# Substitutions in a nanobody against a barstar domain protein

The target is a barstar (barnase inhibitor) domain-containing protein from Pseudomonadota, and the sequence may cover just one domain of it.

Target sequence: MKIGKRVKIDFSKIKTLDDFYTELSNLFGFPDFFGRNINALIDCFFSLRYPQDEMTKIHVTDSEYLLIELYHFSLATNEIKETLIVTIENVSFKCKEKGQEPSIVLLLK

The binder is a nanobody of 124 residues.

Starting sequence: AVQLQASGGGFVQPGGSLRLSCAASGFSFDFQDFGWFRQAPGKEREFVSYISGDDGSTYYADSVKGRFTISRDNSKNTVYLQMNSLRAEDTATYYCAKGMGLPDALSPGKSAYWGQGTQVTVSS

The site on the target includes strand residues Lys5 to Lys8, Asp10 and Tyr71, helix residues such as Glu23, Asn26 and Leu27, and loop residues such as Lys13, Lys57, Ile58, His72 and Lys109. Numbering runs sequentially along each chain and follows no antibody scheme.

All structures and binding effects here come from computational prediction, not laboratory measurement. Each candidate is made from, and compared with, the best design so far, called the incumbent. Substitutions are always in the binder, whose binding loops are CDR1, CDR2 and CDR3.

## Glutamate in place of Ala112

Q: Does glutamate in place of Ala112 reduce predicted affinity?

A: No, it leaves it about the same. In CDR3, alanine only grazes target Ile58, while glutamate forms a salt bridge with target Lys5. The cost of taking charges out of water may offset their attraction. The incumbent stays.

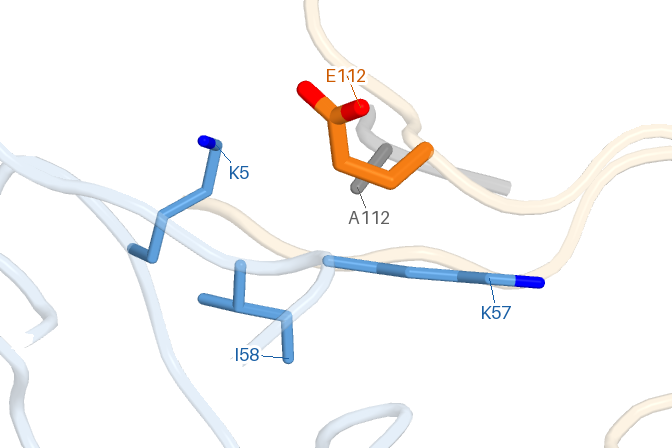
Glutamate (orange) in place of Ala112 (gray), with target Lys5, Lys57 and Ile58 (blue). Dashes in these pictures mark polar contacts in a single prediction; the text follows the consensus of the predictions, so the two can differ.

## Serine in place of Gln32

Q: Does serine in place of Gln32 render the binder less effective?

A: Yes, it is predicted to be less effective. This CDR1 glutamine hydrogen-bonds to the backbone of target Lys8. With serine, the binder cannot be placed reliably, perhaps because the shorter side chain cannot reach that backbone. Gln32 stays.

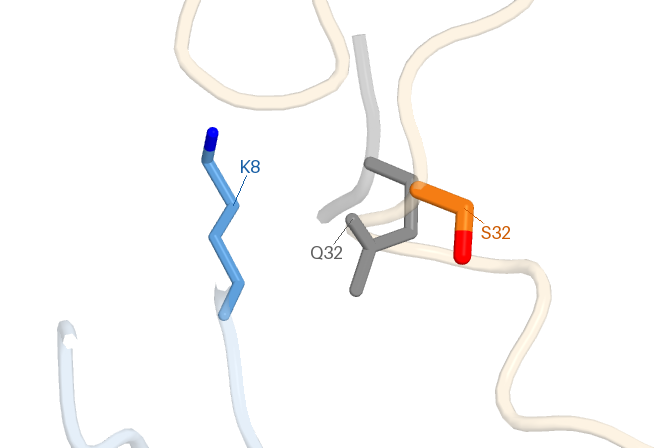
Serine in place of Gln32, with target Lys8.

## Tyrosine in place of Ser28

Q: How does the candidate with tyrosine in place of Ser28 compare with the incumbent?

A: It falls short in predicted affinity. The backbone of Ser28, in CDR1, hydrogen-bonds to target Glu23. Tyrosine could in principle keep that bond, but the candidate's placement is too uncertain to reveal what changes. Ser28 stays.

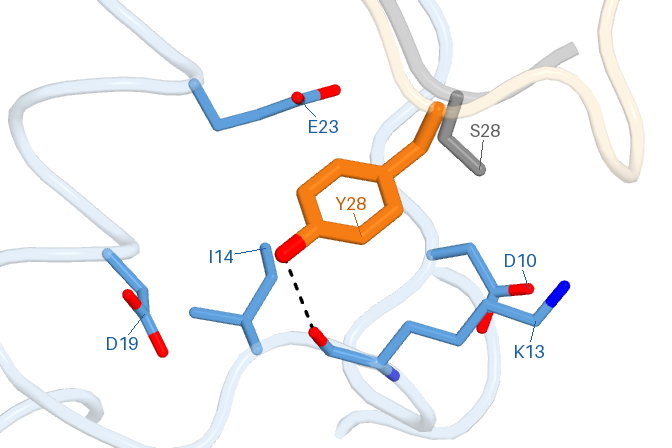
Tyrosine in place of Ser28, with target Asp10, Lys13 and Glu23.

## Aspartate in place of Ser52

Q: Does aspartate in place of Ser52 make the nanobody bind better?

A: Yes, predicted binding goes up. The CDR2 serine has no lasting contact, whereas aspartate forms a salt bridge with target Lys8. A short acidic side chain probably suits the positive patch made by target Arg6 and Lys8. This candidate becomes the incumbent.

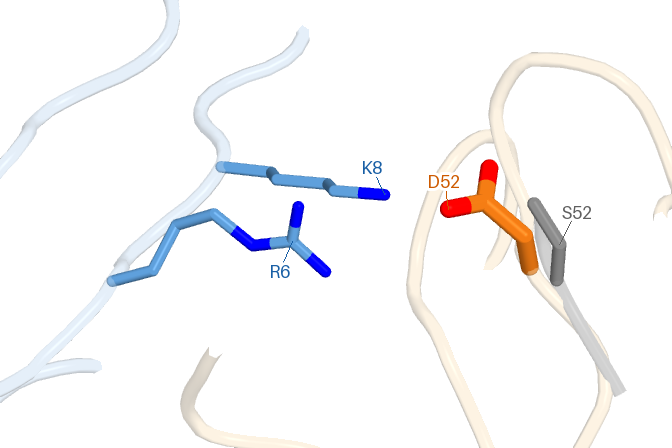
Aspartate in place of Ser52, with target Arg6 and Lys8.

## Tryptophan in place of Phe31

Q: Would passing over tryptophan in place of Phe31 mean missing a better binder?

A: No, predicted binding declines sharply. Phe31, in CDR1, rests against target Asp10, Tyr71 and His72, and its backbone hydrogen-bonds to target Lys8. Tryptophan yields no trustworthy arrangement, suggesting that its larger double ring fits this spot poorly. Phe31 stays.

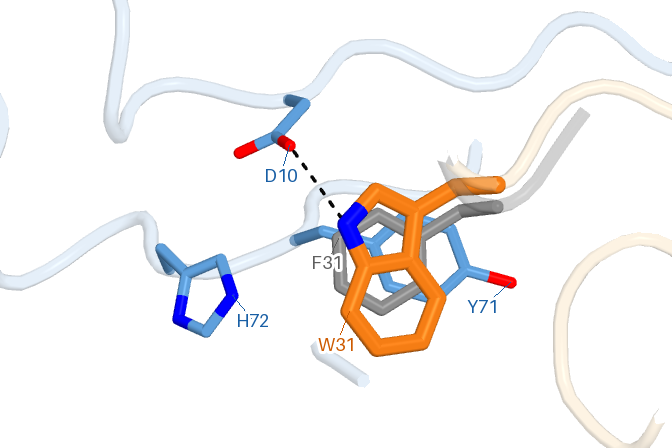
Tryptophan in place of Phe31, with target Asp10, Tyr71 and His72.

## Tryptophan in place of Met100, glycine in place of Ala112

Q: Is tryptophan in place of Met100, with glycine in place of Ala112, predicted to improve on the incumbent?

A: Yes, it is an improvement. In CDR3, Met100 lies against target Ile58 and shares a backbone-to-backbone hydrogen bond with target Arg6. Tryptophan keeps these, spreads over target Lys5, Val7 and Lys57, and hydrogen-bonds to the backbone of target Leu27. Ala112 has no stable contact in this incumbent. Gly112 brushes target Lys57, which binder Tyr113 now also meets.

Tryptophan's broad ring plausibly suits the nonpolar side chains and lysine stems here, and glycine may make room, but their contributions cannot be separated. Both are carried forward.

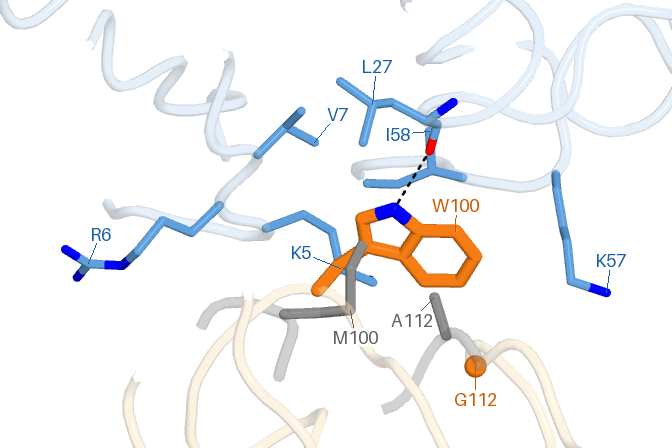
Tryptophan in place of Met100 and glycine in place of Ala112, with target Lys5, Arg6, Val7, Leu27, Lys57 and Ile58.

## Asparagine in place of Gly26, lysine in place of Gly53

Q: Does asparagine in place of Gly26, with lysine in place of Gly53, reduce predicted affinity?

A: Yes, greatly. The backbone of binder Gly26, in CDR1, hydrogen-bonds to target Asn26, and Gly53, in CDR2, skims target Lys8. The candidate has no dependable placement. The new lysine may be repelled by the positive patch, or either loop may need glycine's flexibility. Both glycines stay.

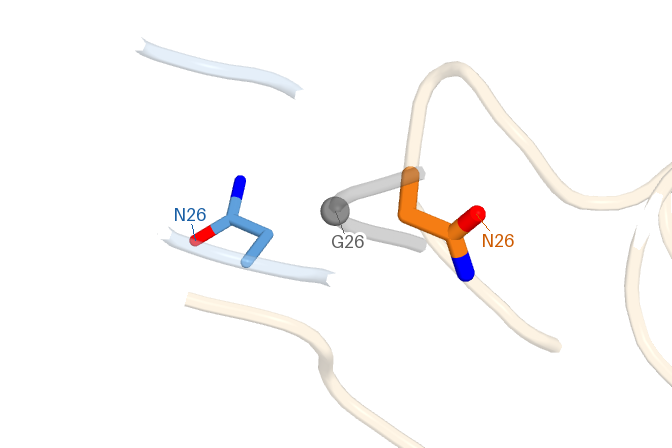
Asparagine in place of binder Gly26, with target Asn26, the candidate laid onto the earlier design's pose.

## Glycine in place of Ser28, valine in place of Phe31

Q: Does glycine in place of Ser28, with valine in place of Phe31, render the binder less effective?

A: Yes, far less effective in the prediction. Both positions keep their backbone hydrogen bonds. Glycine, however, loses the hydrogen bond and packing that serine now has with target Asp10, and valine gains packing against target Lys8 but loses target His72. In CDR3, Trp100 and Tyr113 lose target Lys57, and Trp100 loses its bond to target Leu27. Either substitution could be responsible, and neither is kept.

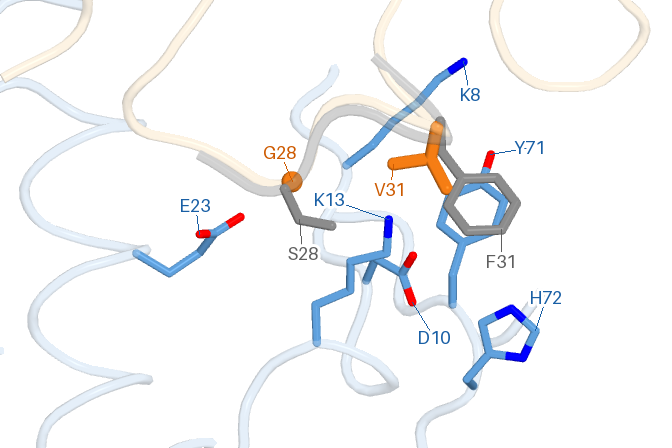
Valine in place of Phe31 and glycine in place of Ser28, with target Lys8, Asp10, Glu23, Tyr71 and His72.

## Aspartate in place of Pro103

Q: How does the candidate with aspartate in place of Pro103 compare in predicted affinity?

A: It outperforms the incumbent. Neither residue at this CDR3 position touches the target consistently, and binder Trp100 even loses its bond to target Leu27 and its packing against target Lys57. The contacts do not explain the gain, though loop flexibility or long-range attraction to the basic site might. Asp103 is carried forward.

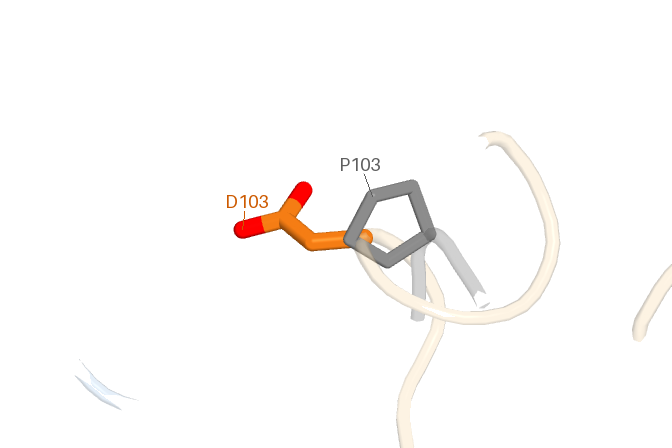
Aspartate in place of Pro103, with no target residue close enough to draw.

## Tryptophan in place of Asp52, glutamine in place of Asp104

Q: Does tryptophan in place of Asp52, with glutamine in place of Asp104, improve binding?

A: No, the candidate is predicted to bind far worse. Asp52 forms a salt bridge with target Lys8, and Asp104, in CDR3, lies against target Lys5 and pairs with its charge. Neutral replacements give no convincing complex. Lost charge pairing is a likely cause, though tryptophan's bulk may contribute. Both aspartates stay.

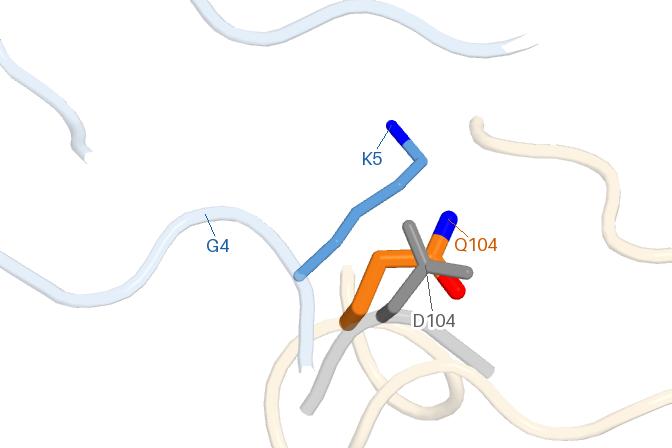
Glutamine in place of Asp104, with target Gly4 and Lys5.

## Glutamine in place of Phe31

Q: Would leaving out glutamine in place of Phe31 mean missing a better binder?

A: No, modelled binding declines steeply. Glutamine keeps the backbone bond to target Lys8 and still meets target Asp10 and Tyr71, but like valine it loses target His72. A flexible polar chain seems a poor stand-in for a flat ring beside these aromatic residues. Phe31 stays.

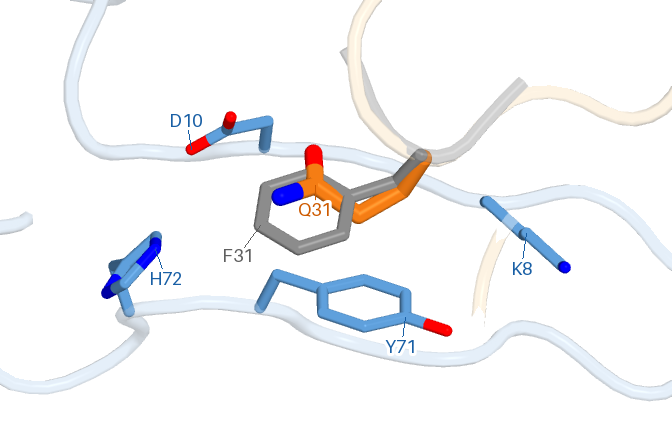
Glutamine in place of Phe31, with target Lys8, Asp10, Tyr71 and His72.

## Leucine in place of Asp54

Q: Is leucine in place of Asp54 predicted to improve on the incumbent?

A: No, it is a large step backward. This CDR2 aspartate sits against target Tyr71, hydrogen-bonds to it and forms a salt bridge with target Lys109. Leucine touches both residues but can make neither bond, which suggests that the polar interactions matter more than contact alone. Asp54 stays.

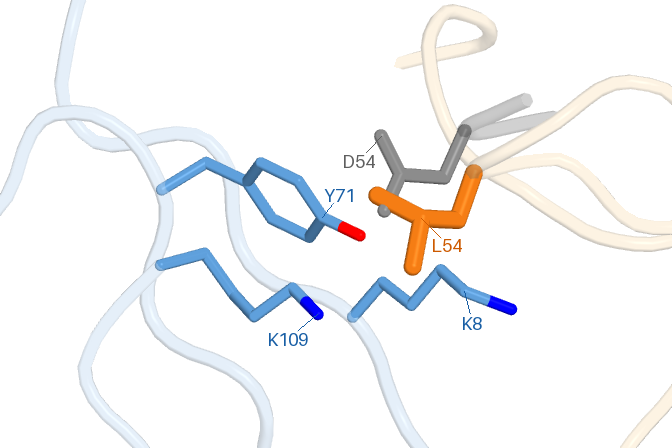
Leucine in place of Asp54, with target Lys8, Tyr71 and Lys109.

## Histidine in place of Ser111

Q: Does histidine in place of Ser111 reduce predicted affinity?

A: No, it leaves it much as it is. The CDR3 serine makes only glancing contact with target Lys5, Lys57 and Ile58, and histidine makes none that persists. Those light touches appear dispensable. The incumbent stays.

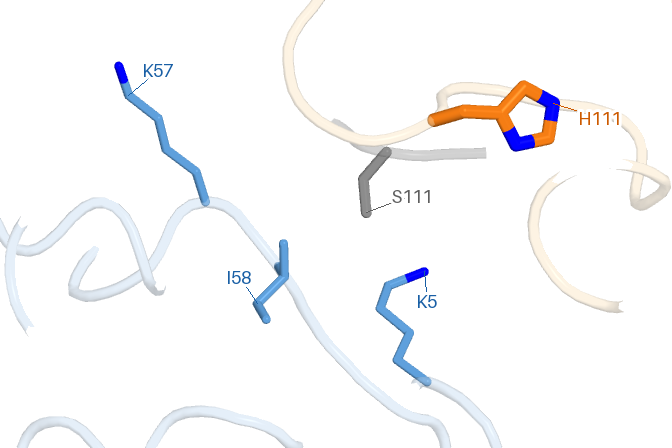
Histidine in place of Ser111, with target Lys5, Lys57 and Ile58.

## Histidine in place of Gln32, phenylalanine in place of Trp100

Q: Does histidine in place of Gln32, with phenylalanine in place of Trp100, render the binder less effective?

A: Yes, it is expected to be much less effective. In the incumbent, Gln32 bonds to the backbone of target Lys8, while Trp100 covers target Lys5, Val7, Leu27 and Ile58 and pairs backbones with target Arg6. The candidate's position on the target is uncertain. The earlier serine result makes losing Gln32 a plausible cause, but the smaller ring at 100 may also matter. Neither substitution is kept.

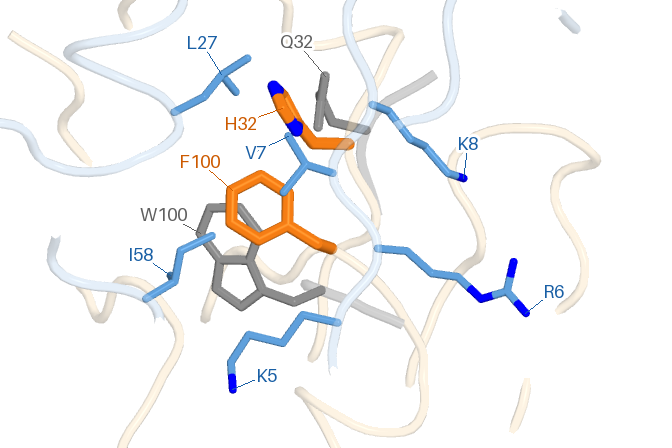
Phenylalanine in place of Trp100 and histidine in place of Gln32, laid onto the earlier design's pose, with target Lys5 to Lys8, Leu27 and Ile58.

## Histidine in place of Ser28

Q: How does the candidate with histidine in place of Ser28 compare in predicted affinity?

A: It matches the incumbent closely. Histidine keeps the backbone bond to target Glu23, trades serine's bond to target Asp10 for one to the backbone of target Lys13, and leans on target Lys13 and Glu23. Binder Asp104 loses its packing against target Lys5. Gains and losses may cancel, so a ring as such is unlikely to explain tyrosine's result here. Ser28 stays.

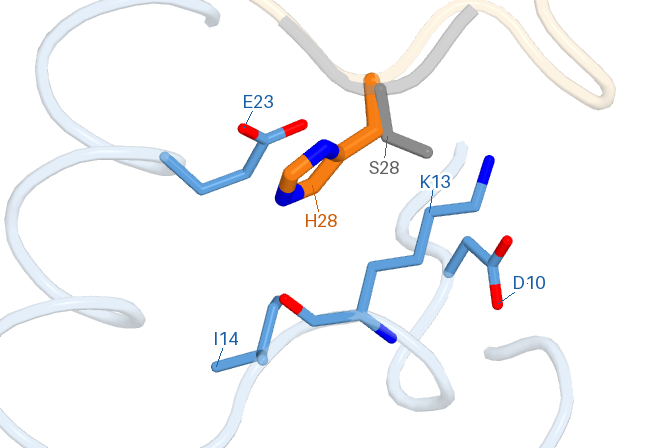
Histidine in place of Ser28, with target Asp10, Lys13, Ile14 and Glu23.

## Arginine in place of Ser28, phenylalanine in place of Asp54

Q: Does arginine in place of Ser28, with phenylalanine in place of Asp54, make the nanobody bind better?

A: No, computed binding is far worse. Ser28 bonds to target Asp10 and Glu23, and Asp54 to target Tyr71 and Lys109, whereas the candidate cannot be positioned with confidence. As with leucine, losing the acid at 54 could suffice, leaving arginine's effect unknown. The incumbent stays.

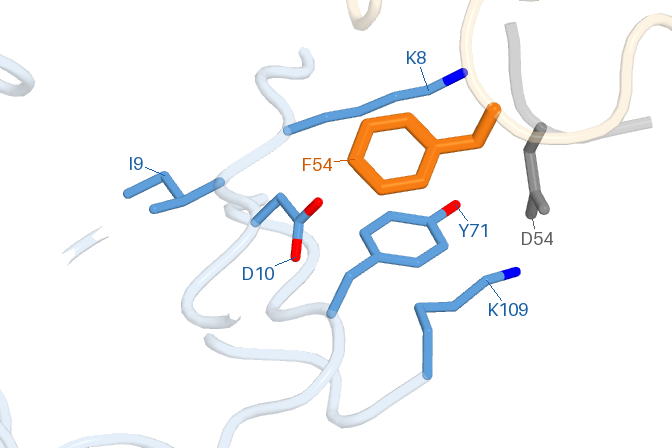
Phenylalanine in place of Asp54, with target Lys8, Asp10, Tyr71 and Lys109.

## Tyrosine in place of Ser111

Q: Would passing over tyrosine in place of Ser111 mean missing a better binder?

A: Yes, it is predicted to bind better. Tyrosine gives up serine's faint contacts with target Lys5, Lys57 and Ile58 and has no regular partner itself. Elsewhere, binder Asp33 and Asp52 gain salt bridges with target Arg6, and Trp100 regains its bond to the backbone of target Leu27. Trp100 also loses target Val7, and binder Asp104 loses its packing and salt bridge with target Lys5. The benefit is probably indirect, perhaps a shift in how the binder sits. Tyr111 is carried forward.

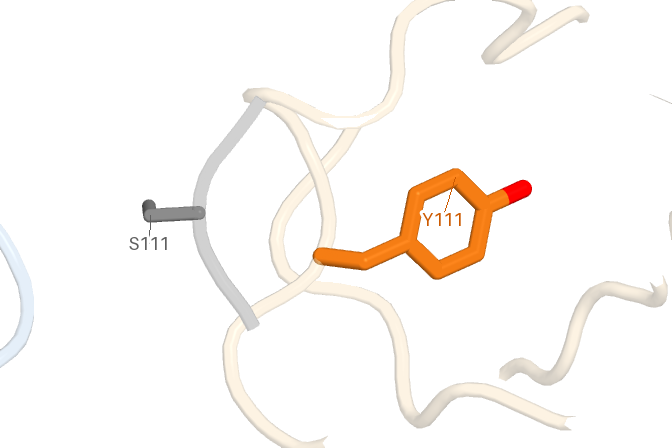
Tyrosine in place of Ser111, the old binder laid onto the new pose, with no target residue close enough to draw.

## The resulting design and what the target favors

The best design overall carries aspartate in place of Ser52, tryptophan in place of Met100, aspartate in place of Pro103, tyrosine in place of Ser111 and glycine in place of Ala112. Its predicted binding is far better than the starting design's, and its interface is modelled with confidence.

Final sequence: AVQLQASGGGFVQPGGSLRLSCAASGFSFDFQDFGWFRQAPGKEREFVSYIDGDDGSTYYADSVKGRFTISRDNSKNTVYLQMNSLRAEDTATYYCAKGWGLDDALSPGKYGYWGQGTQVTVSS

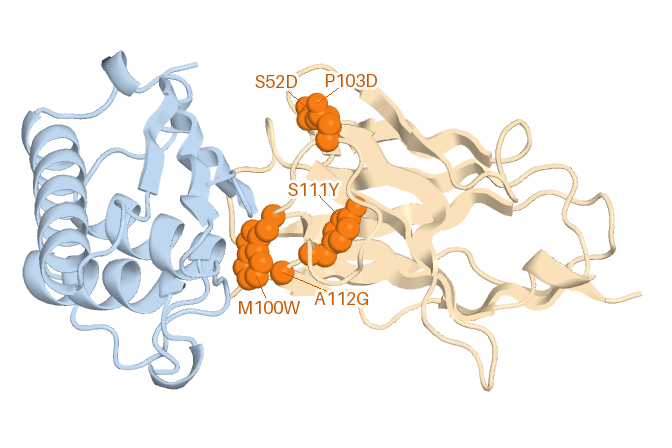
The whole final complex, with the target pale blue, the binder pale orange and side chains that differ from the start as orange spheres.

The predictions favor short acidic side chains facing the target's positive charges. Binder Asp33 and Asp52 pair with target Arg6 and Lys8, and binder Asp54 engages target Tyr71 and Lys109. In CDR1, they favor phenylalanine at 31, against target Asp10, Tyr71 and His72, and glutamine at 32, reaching the strand's backbone. Position 28 accepts serine or histidine.

In CDR3, they favor tryptophan at 100, across target Lys5, Lys57 and Ile58, together with glycine at 112. Aspartate at 103 and tyrosine at 111 help without lasting contacts of their own, while an extra salt bridge from 112 brings no clear gain.

The predictions argue against tryptophan or glutamine at 31, serine at 32, tyrosine at 28 and a hydrophobic residue at 54. Replacing binder Gly26, Gly53, Asp52 or Asp104 also looks risky, although that evidence comes only from paired substitutions.